# Shaping a nanobody against a DUF4258 protein

The target is a DUF4258 domain-containing protein from the archaeon Methanolobus, or possibly one domain of it. Its binding site combines strands bearing hydrophobic side chains, a charged loop and a polar helical edge.

Target sequence: MGKSDLKHIQDMIIQDKFIVSDHARTRMFQRNVTTDELIKAVNNSSIIEEYPDDRPCPSVLLLGFVNNEAFHVVVADCTDHARIITVYYPAKDKWIENKIRVDDK

Starting nanobody: QVQLVESGGGSVQAGGSLRLSCAASGTIFFINRMGWFRQAPGKEREGVAALNTGDGKTYYADSVKGRFTVSLDNAKNTVYLQMNSLKPEDTALYYCAASEISFLYFKDEELYLYWGQGTQVTVSA

Predicted structure:
Amino acid sequence: MGKSDLKHIQDMIIQDKFIVSDHARTRMFQRNVTTDELIKAVNNSSIIEEYPDDRPCPSVLLLGFVNNEAFHVVVADCTDHARIITVYYPAKDKWIENKIRVDDK
Amino acid sequence: QVQLVESGGGSVQAGGSLRLSCAASGTIFFINRMGWFRQAPGKEREGVAALNTGDGKTYYADSVKGRFTVSLDNAKNTVYLQMNSLKPEDTALYYCAASEISFLYFKDEELYLYWGQGTQVTVSA
């Protein structure tokens, strides 16, 4: 049960079965990203990394878009709800094509 | 809300050892990484070591690899930094930090939302 399913995550977000972590809430405020923009980004996204050992639930990194800018959303799949762990715009020096991680040394 | 309290700092001669502790309390269920940073006078703060609380994976700056060991006592919610073979250049104020995020670069301070007050380590020649 460690593998996350993008469709399931999206279904939970659409059904308003999600919460936003303290970290993600702070980051959304700092970047002027609304909840509606977050939902839209998740609905048109793809999984680019998986983190099966995250607690309390396994999580994934999604590549979506806010106002045509690449946007990263980390979402935990807690089975009966999703948890938005963090959000950010991928830095070009840390990501190739917004989806392939560059080693930091 | 997460509170972090460091202890164990002090003065030691080069070649000596110290063990730092960082006790975590509050809403720690969501913490996936605990890290140690340090700041020497006149320098920028730098990442030293980190530990993922989920899988136990550890990370070290090249300057401390092989000399420092980070570990976690889950029962006490306390992370430790064992510092061996200390050098004068290890002199700094050492901070404990915690993050809900385990998957980004461990030295990136912006990933750590919670910080302790710091504990001073001084290594004399």
């Amino acid at each position: 049960m460690g593998k996350s399913d993008l469709k399931h995550i999206q279904d939970m977000i659409i059904q308003d079965k999600f919460i936003v972590s303290d970290h993600a809430r702070t980051r959304m405020f700092q970047r002027n990203v609304t909840t509606d923009e977050l939902i839209k980004a998740v609905n048109n996204s793809s999984i680019i990394e998986e983190y099966p050992d995250d607690r309390p639930c396994p999580s994934v990194l999604l590549l979506g878009f806010v106002n045509n800018e690449a946007f990263h959303v980390v979402v935990a799949d807690c089975t009966d709800h999703a948890r938005i762990i963090t959000v950010y715009y991928p830095a070009k020096d840390k990501w190739i094509e917004n989806k392939i991680r560059v080693d930091d040394k | 809300q997460v509170q972090l309290v460091e202890s164990g700092g002090g003065s030691v001669q080069a070649g000596g050892s110290l063990r730092l502790s960082c006790a975590a309390s509050g809403t720690i269920f969501f913490i996936n990484r605990m890290g140690w940073f340090r700041q020497a006078p006149g320098k920028e703060r730098e990442g030293v070591a980190a530990l993922n609380t989920g899988d136990g994976k550890t990370y070290y700056a090249d300057s401390v690899k092989g000399r420092f060991t980070v570990s976690l006592d889950n029962a006490k919610n306390t992370v430790y930094l064992q510092m061996n073979s200390l050098k004068p250049e290890d002199t700094a104020l050492y901070y404990c930090a915690a993050s809900e995020i385990s998957f980004l670069y461990f030295k990136d301070e912006e990933l750590y939302l919670y910080w302790g007050q710091g504990t001073q380590v001084t290594v004399s020649a």

Residues are numbered sequentially along each chain, without an antibody scheme, and all changes are in the binder. Every structure and outcome here is computed, and none is measured.

## 1. N32D and G54A

In CDR1, Asn32 hydrogen-bonds to the backbone of target Arg55, which Gly54 in CDR2 only grazes. What do N32D and G54A do? The variant comes out behind the starting design in the prediction, with no reliable placement on the target. Aspartate cannot donate a hydrogen bond as asparagine can, which may matter, but alanine could also be responsible.

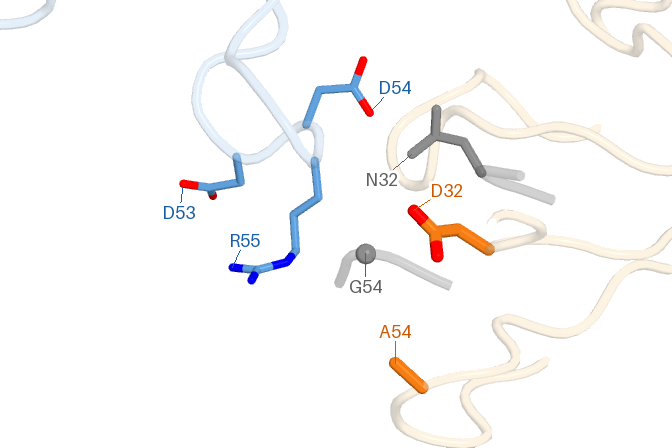
N32D and G54A near target Asp53, Asp54 and Arg55, with old side chains gray, new ones orange and target residues blue. Each close-up shows one of several predicted models, with close polar atoms joined by dashes; the discussion ignores those that don't recur across predictions.

## 2. D55Y

Binder Asp55 lies near the like-charged target Asp53. How does D55Y, a neutral ring, fare? It is predicted to be damaging. The model settles on no pose, so contacts offer no explanation, though bulk is a possibility.

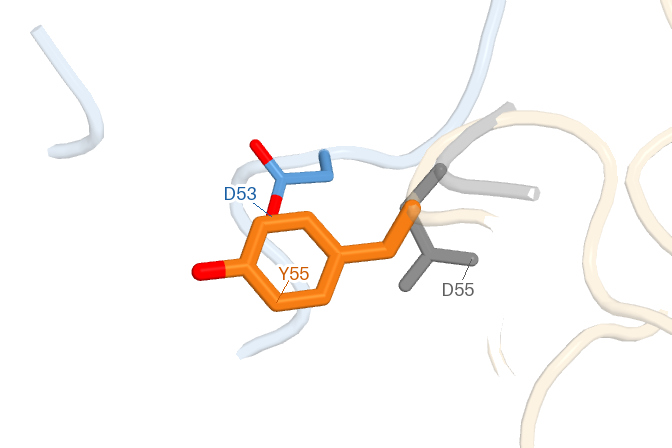
D55Y beside target Asp53.

## 3. F30W, G54W and D55Y

Phe30 in CDR1 rests on target Pro56 and Arg83, while binder Gly54 and Asp55 face the charged loop. What follows from F30W, G54W and D55Y together? The variant is less likely to bind, by the model, and its pose is uncertain. D55Y was unfavorable alone, so the tryptophans cannot be judged.

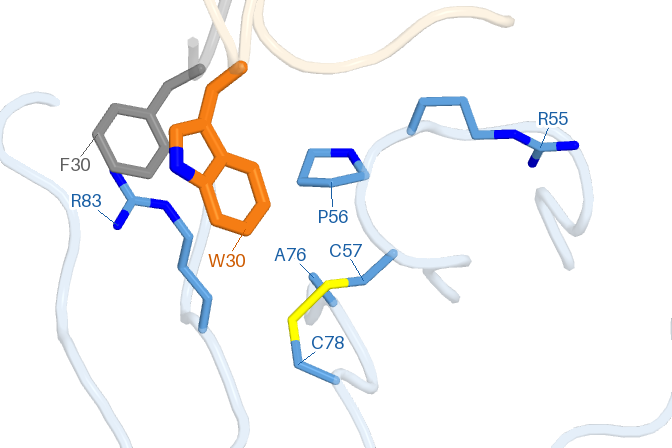
F30W near target Arg55, Pro56 and Arg83.

## 4. G54T, D55T and I101V

Binder Gly54 and Asp55 sit by target Arg55 and Asp53, and Ile101 in CDR3 touches target Ile85. What about G54T, D55T and I101V? They are predicted to be tolerated, without a gain, so the starting design stays. The threonines touch target Arg55 and Asp53, and valine meets target Tyr51, Val74 and Ile85. Binder Asn32 loses some packing, and gains and losses may cancel.

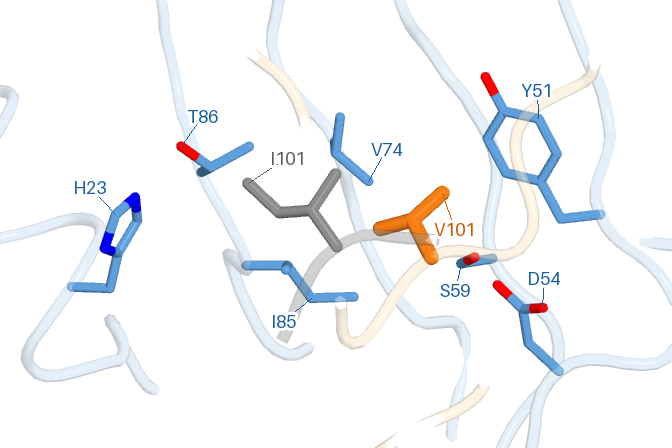
I101V among target Tyr51, Val74 and Ile85.

## 5. F30R

Binder Phe30 lies against target Pro56 and Arg83. How does F30R compare? It comes out ahead in the prediction and becomes the running best. Arginine keeps both contacts, its long chain apparently standing in for the ring. Since it also brings positive charge near target Arg83, the contacts do not explain the gain.

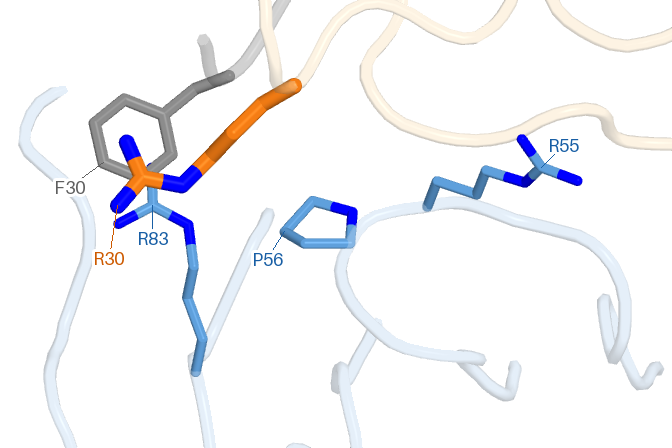
F30R beside target Pro56 and Arg83.

## 6. F103S

Phe103 in CDR3 leans on target Tyr51. What happens with F103S? It is predicted to destabilize the complex and is dropped. Serine still touches Tyr51, and its backbone bonds to target Asp54. However, binder Glu100 loses its salt bridge to target Arg83, and binder Tyr105 its bond to target Asp104, plausibly the greater cost.

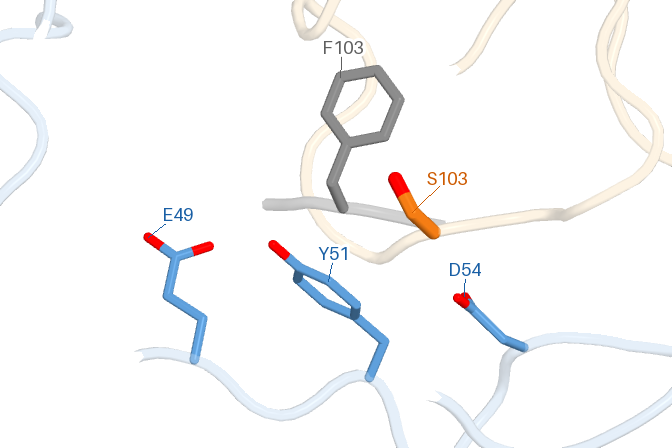
F103S near target Tyr51 and Asp54.

## 7. I101V

In the running best, binder Ile101 contacts target Tyr51 and Val74. What does I101V do alone? The variant is more likely to bind, by the model, and is kept. Valine holds both contacts and adds target Ile85, while binder Glu110 settles against target Arg27. The shorter branched side chain probably fits this hydrophobic patch better.

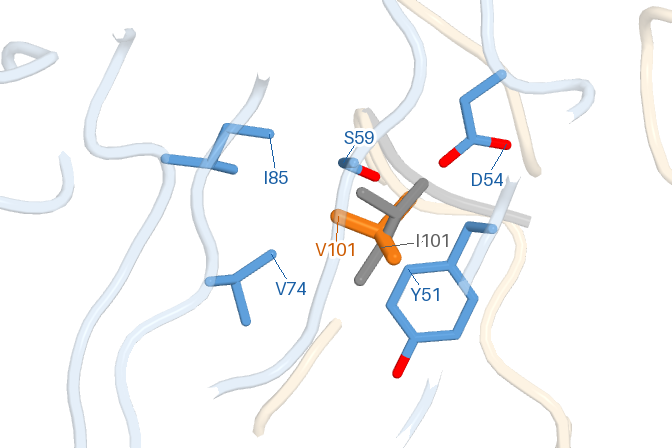
I101V with target Tyr51, Val74 and Ile85.

## 8. R33I, F103S and L111M

Arg33 in CDR1 has no lasting target contact; in CDR3, Phe103 touches target Tyr51 and Leu111 target Tyr88. How do R33I, F103S and L111M combine? They are predicted to be advantageous, and all are carried forward.

Ile33 stays clear of the target, Ser103 remains on Tyr51, and Met111 reaches target Val74. Binder Asn32 and Thr53 gain hydrogen bonds to target Arg55, although binder Asp108 loses a salt bridge to target Lys94. F103S was unfavorable alone earlier, so it either depends on its surroundings or is outweighed by its companions.

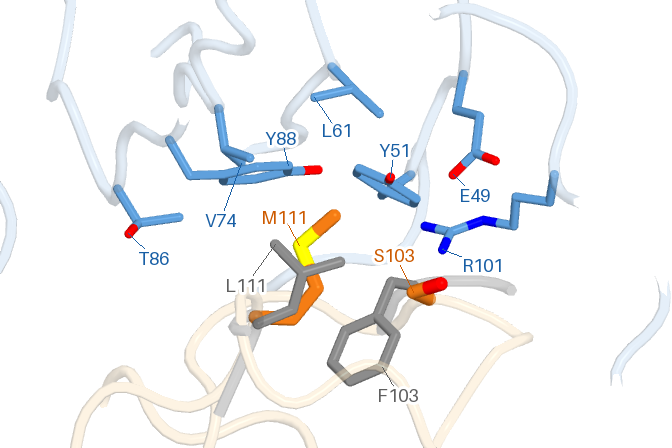
L111M and F103S near target Tyr51, Val74 and Tyr88.

## 9. V101T, S103K and L113G

Binder Val101 fills the hydrophobic patch, Ser103 touches target Tyr51, and Leu113 in CDR3 lies on target His23 and Ile85. What comes of V101T, S103K and L113G? The variant falls far behind in the prediction. Thr101 bonds to target Asp54 but keeps only Val74 of the patch. Lys103 bonds to target Tyr88 yet approaches the positive target Arg101, and Gly113 hardly reaches His23. Lost packing and repulsion probably outweigh the new bonds.

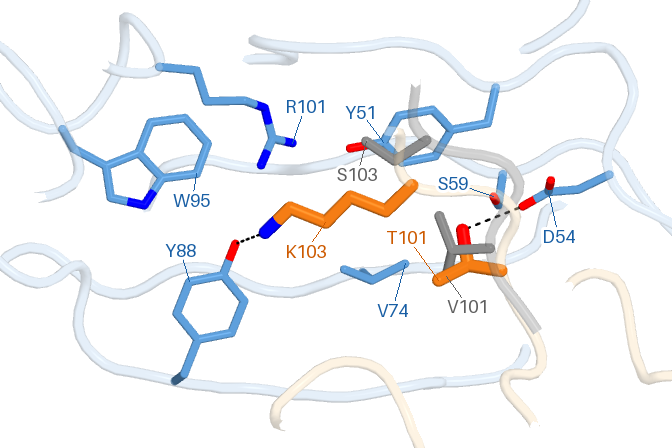
V101T and S103K near target Tyr51, Asp54, Val74, Tyr88 and Arg101.

## 10. R30Y, T53W and E109Y

Binder Arg30 contacts target Pro56 and Arg83, Thr53 in CDR2 bonds to target Arg55, and Glu109 in CDR3 brushes target Arg27. Where do R30Y, T53W and E109Y lead? They are predicted to be severely damaging. Tyr30 keeps only Pro56, Trp53 loses the hydrogen bond, and Tyr109 finds no steady partner. These rings seem poor substitutes for polar side chains, though none is isolated.

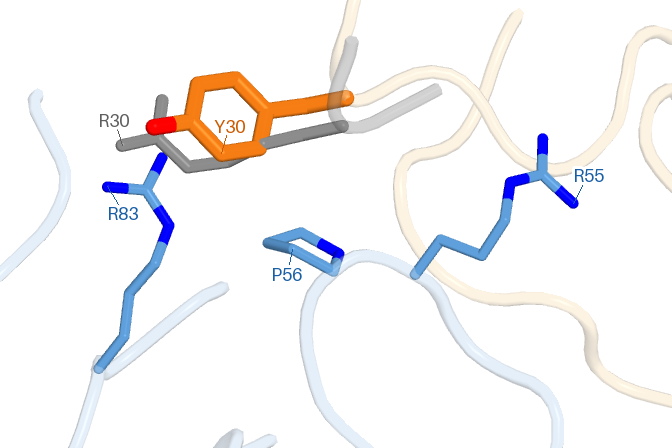
R30Y near target Arg55, Pro56 and Arg83.

## 11. L104K and L113A

Leu104 in CDR3 makes no consistent contact, while binder Leu113 touches target His23 and Ile85. What is the effect of L104K and L113A? The pair is predicted to stabilize the complex and joins the running best. Lys104 remains free, Ala113 keeps His23, and both Ala113 and binder Val101 now miss Ile85. The contacts do not explain the gain, although lysine may suit an exposed position better than leucine.

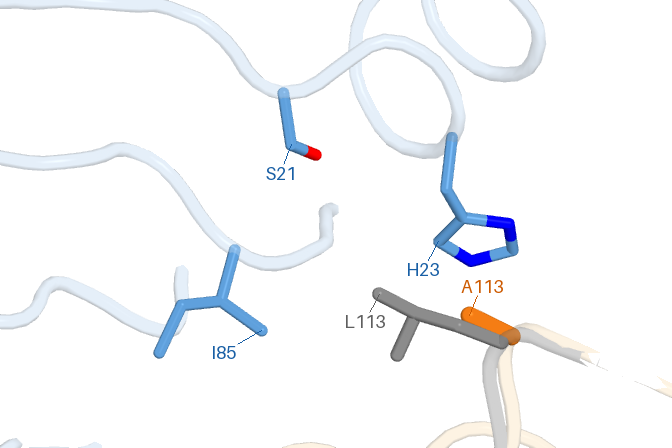
L113A near target His23 and Ile85.

## 12. F29S

Phe29 in CDR1 rests on target Pro56. How does F29S fare? It comes out about level in the prediction and is not kept. Serine merely skims target Arg55, while binder Tyr105 regains its bond to target Asp104. The ring seems dispensable, or its loss is offset.

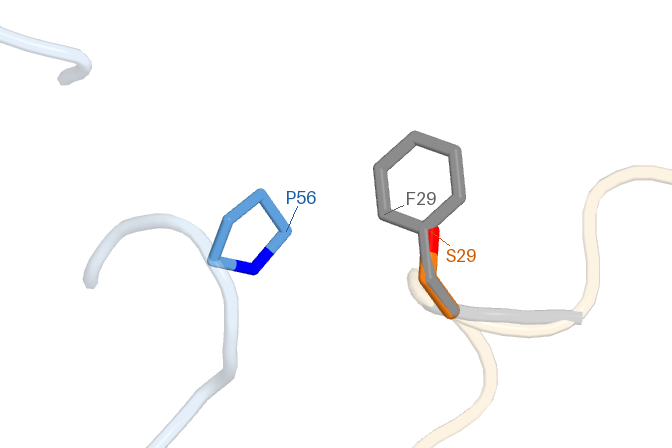
F29S beside target Pro56.

## 13. I31T

Ile31 in CDR1 bonds through its backbone to target Arg55. What does I31T do? The variant is about as likely to bind, by the model, and the running best stands. Threonine makes only glancing contact with Arg55, suggesting that this bond contributes little.

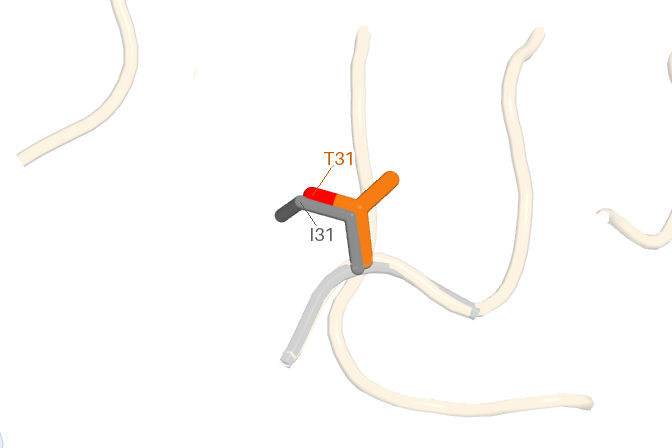
I31T, with no target residue close enough to draw.

## 14. F29T, N32H and V101K

Binder Phe29 touches target Pro56, Asn32 bonds to the backbone and side chain of target Arg55, and Val101 meets target Tyr51 and Val74. What about F29T, N32H and V101K? They are predicted to destabilize the complex greatly.

Thr29 loses contact, His32 lies against Arg55 and Pro56 without hydrogen bonding, and binder Thr53 also releases Arg55. Lys101 gains a salt bridge to target Asp54 but puts charge into the hydrophobic patch. As F29S was tolerated, the other two changes are likelier causes.

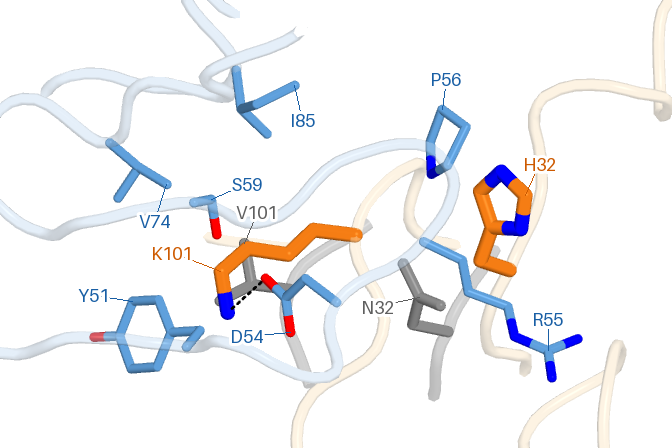
V101K and N32H near target Tyr51, Asp54, Arg55, Pro56 and Val74.

## 15. I28T and S103I

Ile28 in CDR1 has no steady partner, and binder Ser103 touches target Tyr51. How do I28T and S103I compare? The variant comes out behind in the prediction. Thr28 remains free, and Ile103 scarcely reaches Tyr51 despite its size. Its branched shape may fit poorly, though I28T could contribute.

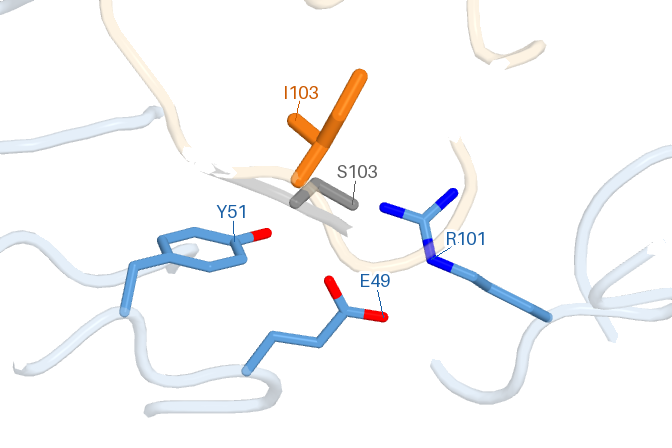
S103I near target Glu49, Tyr51 and Arg101.

## 16. Y105R

Tyr105 in CDR3 lies against target Arg101. What does Y105R do? The variant is far less likely to bind, by the model. Arginine touches target Tyr51 but sits near the like-charged Arg101, the pose shifts, and binder Arg30 leaves target Pro56 and Arg83. Repulsion probably replaces a favorable contact between ring and cation.

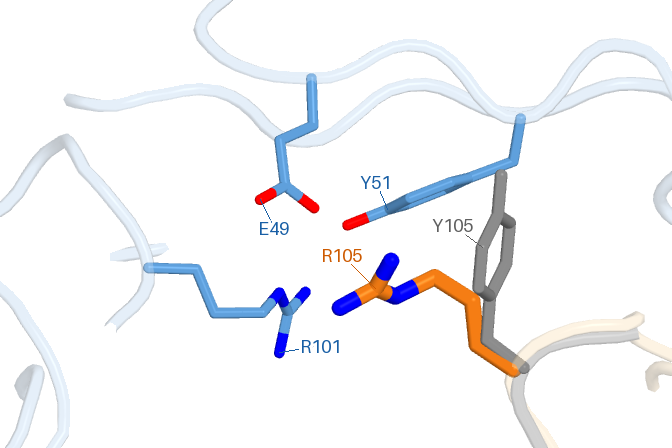
Y105R near target Tyr51 and Arg101, with the old binder laid onto the new pose.

## What this target wants

The overall best is variant 11, carrying F30R, R33I, I101V, F103S, L104K, L111M and L113A. It comes out far ahead of the start in the prediction, with a confidently modelled interface.

Final sequence: QVQLVESGGGSVQAGGSLRLSCAASGTIFRINIMGWFRQAPGKEREGVAALNTGDGKTYYADSVKGRFTVSLDNAKNTVYLQMNSLKPEDTALYYCAASEVSSKYFKDEEMYAYWGQGTQVTVSA

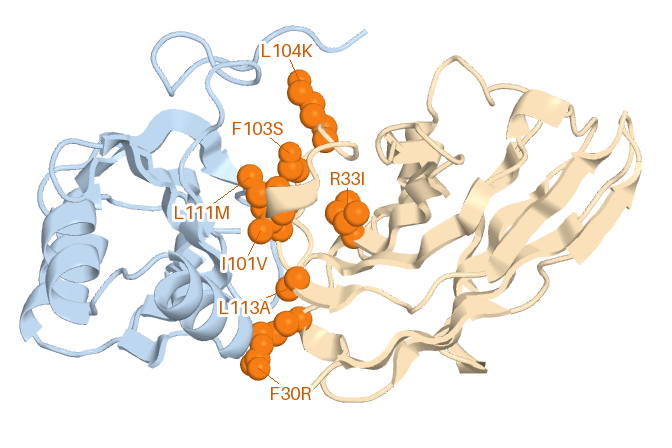
The final complex, target pale blue and binder pale orange, with side chains that differ from the start as orange spheres.

On the strands, the predictions favor compact hydrophobic packing, with binder Val101 on target Tyr51 and Val74. Binder Met111 on target Val74 and Tyr88 complements it, though it was never tested alone. At the loop, they favor small hydrogen-bonding side chains: binder Asn32 and Thr53 for target Arg55, and binder Ser102 for target Asp54.

Binder position 30 favors arginine over phenylalanine, and position 105 tyrosine over arginine. Binder Glu100, Asp108 and Glu110 form modelled salt bridges with target Arg83, Arg101 and Arg27, respectively. Binder positions 29 and 31 tolerate small polar residues, and alanine suffices at 113.

The predictions argue against bulky rings at binder positions 53 to 55, polar or charged residues at 101, and positive charge facing target Arg101, though much of that evidence comes from combined changes.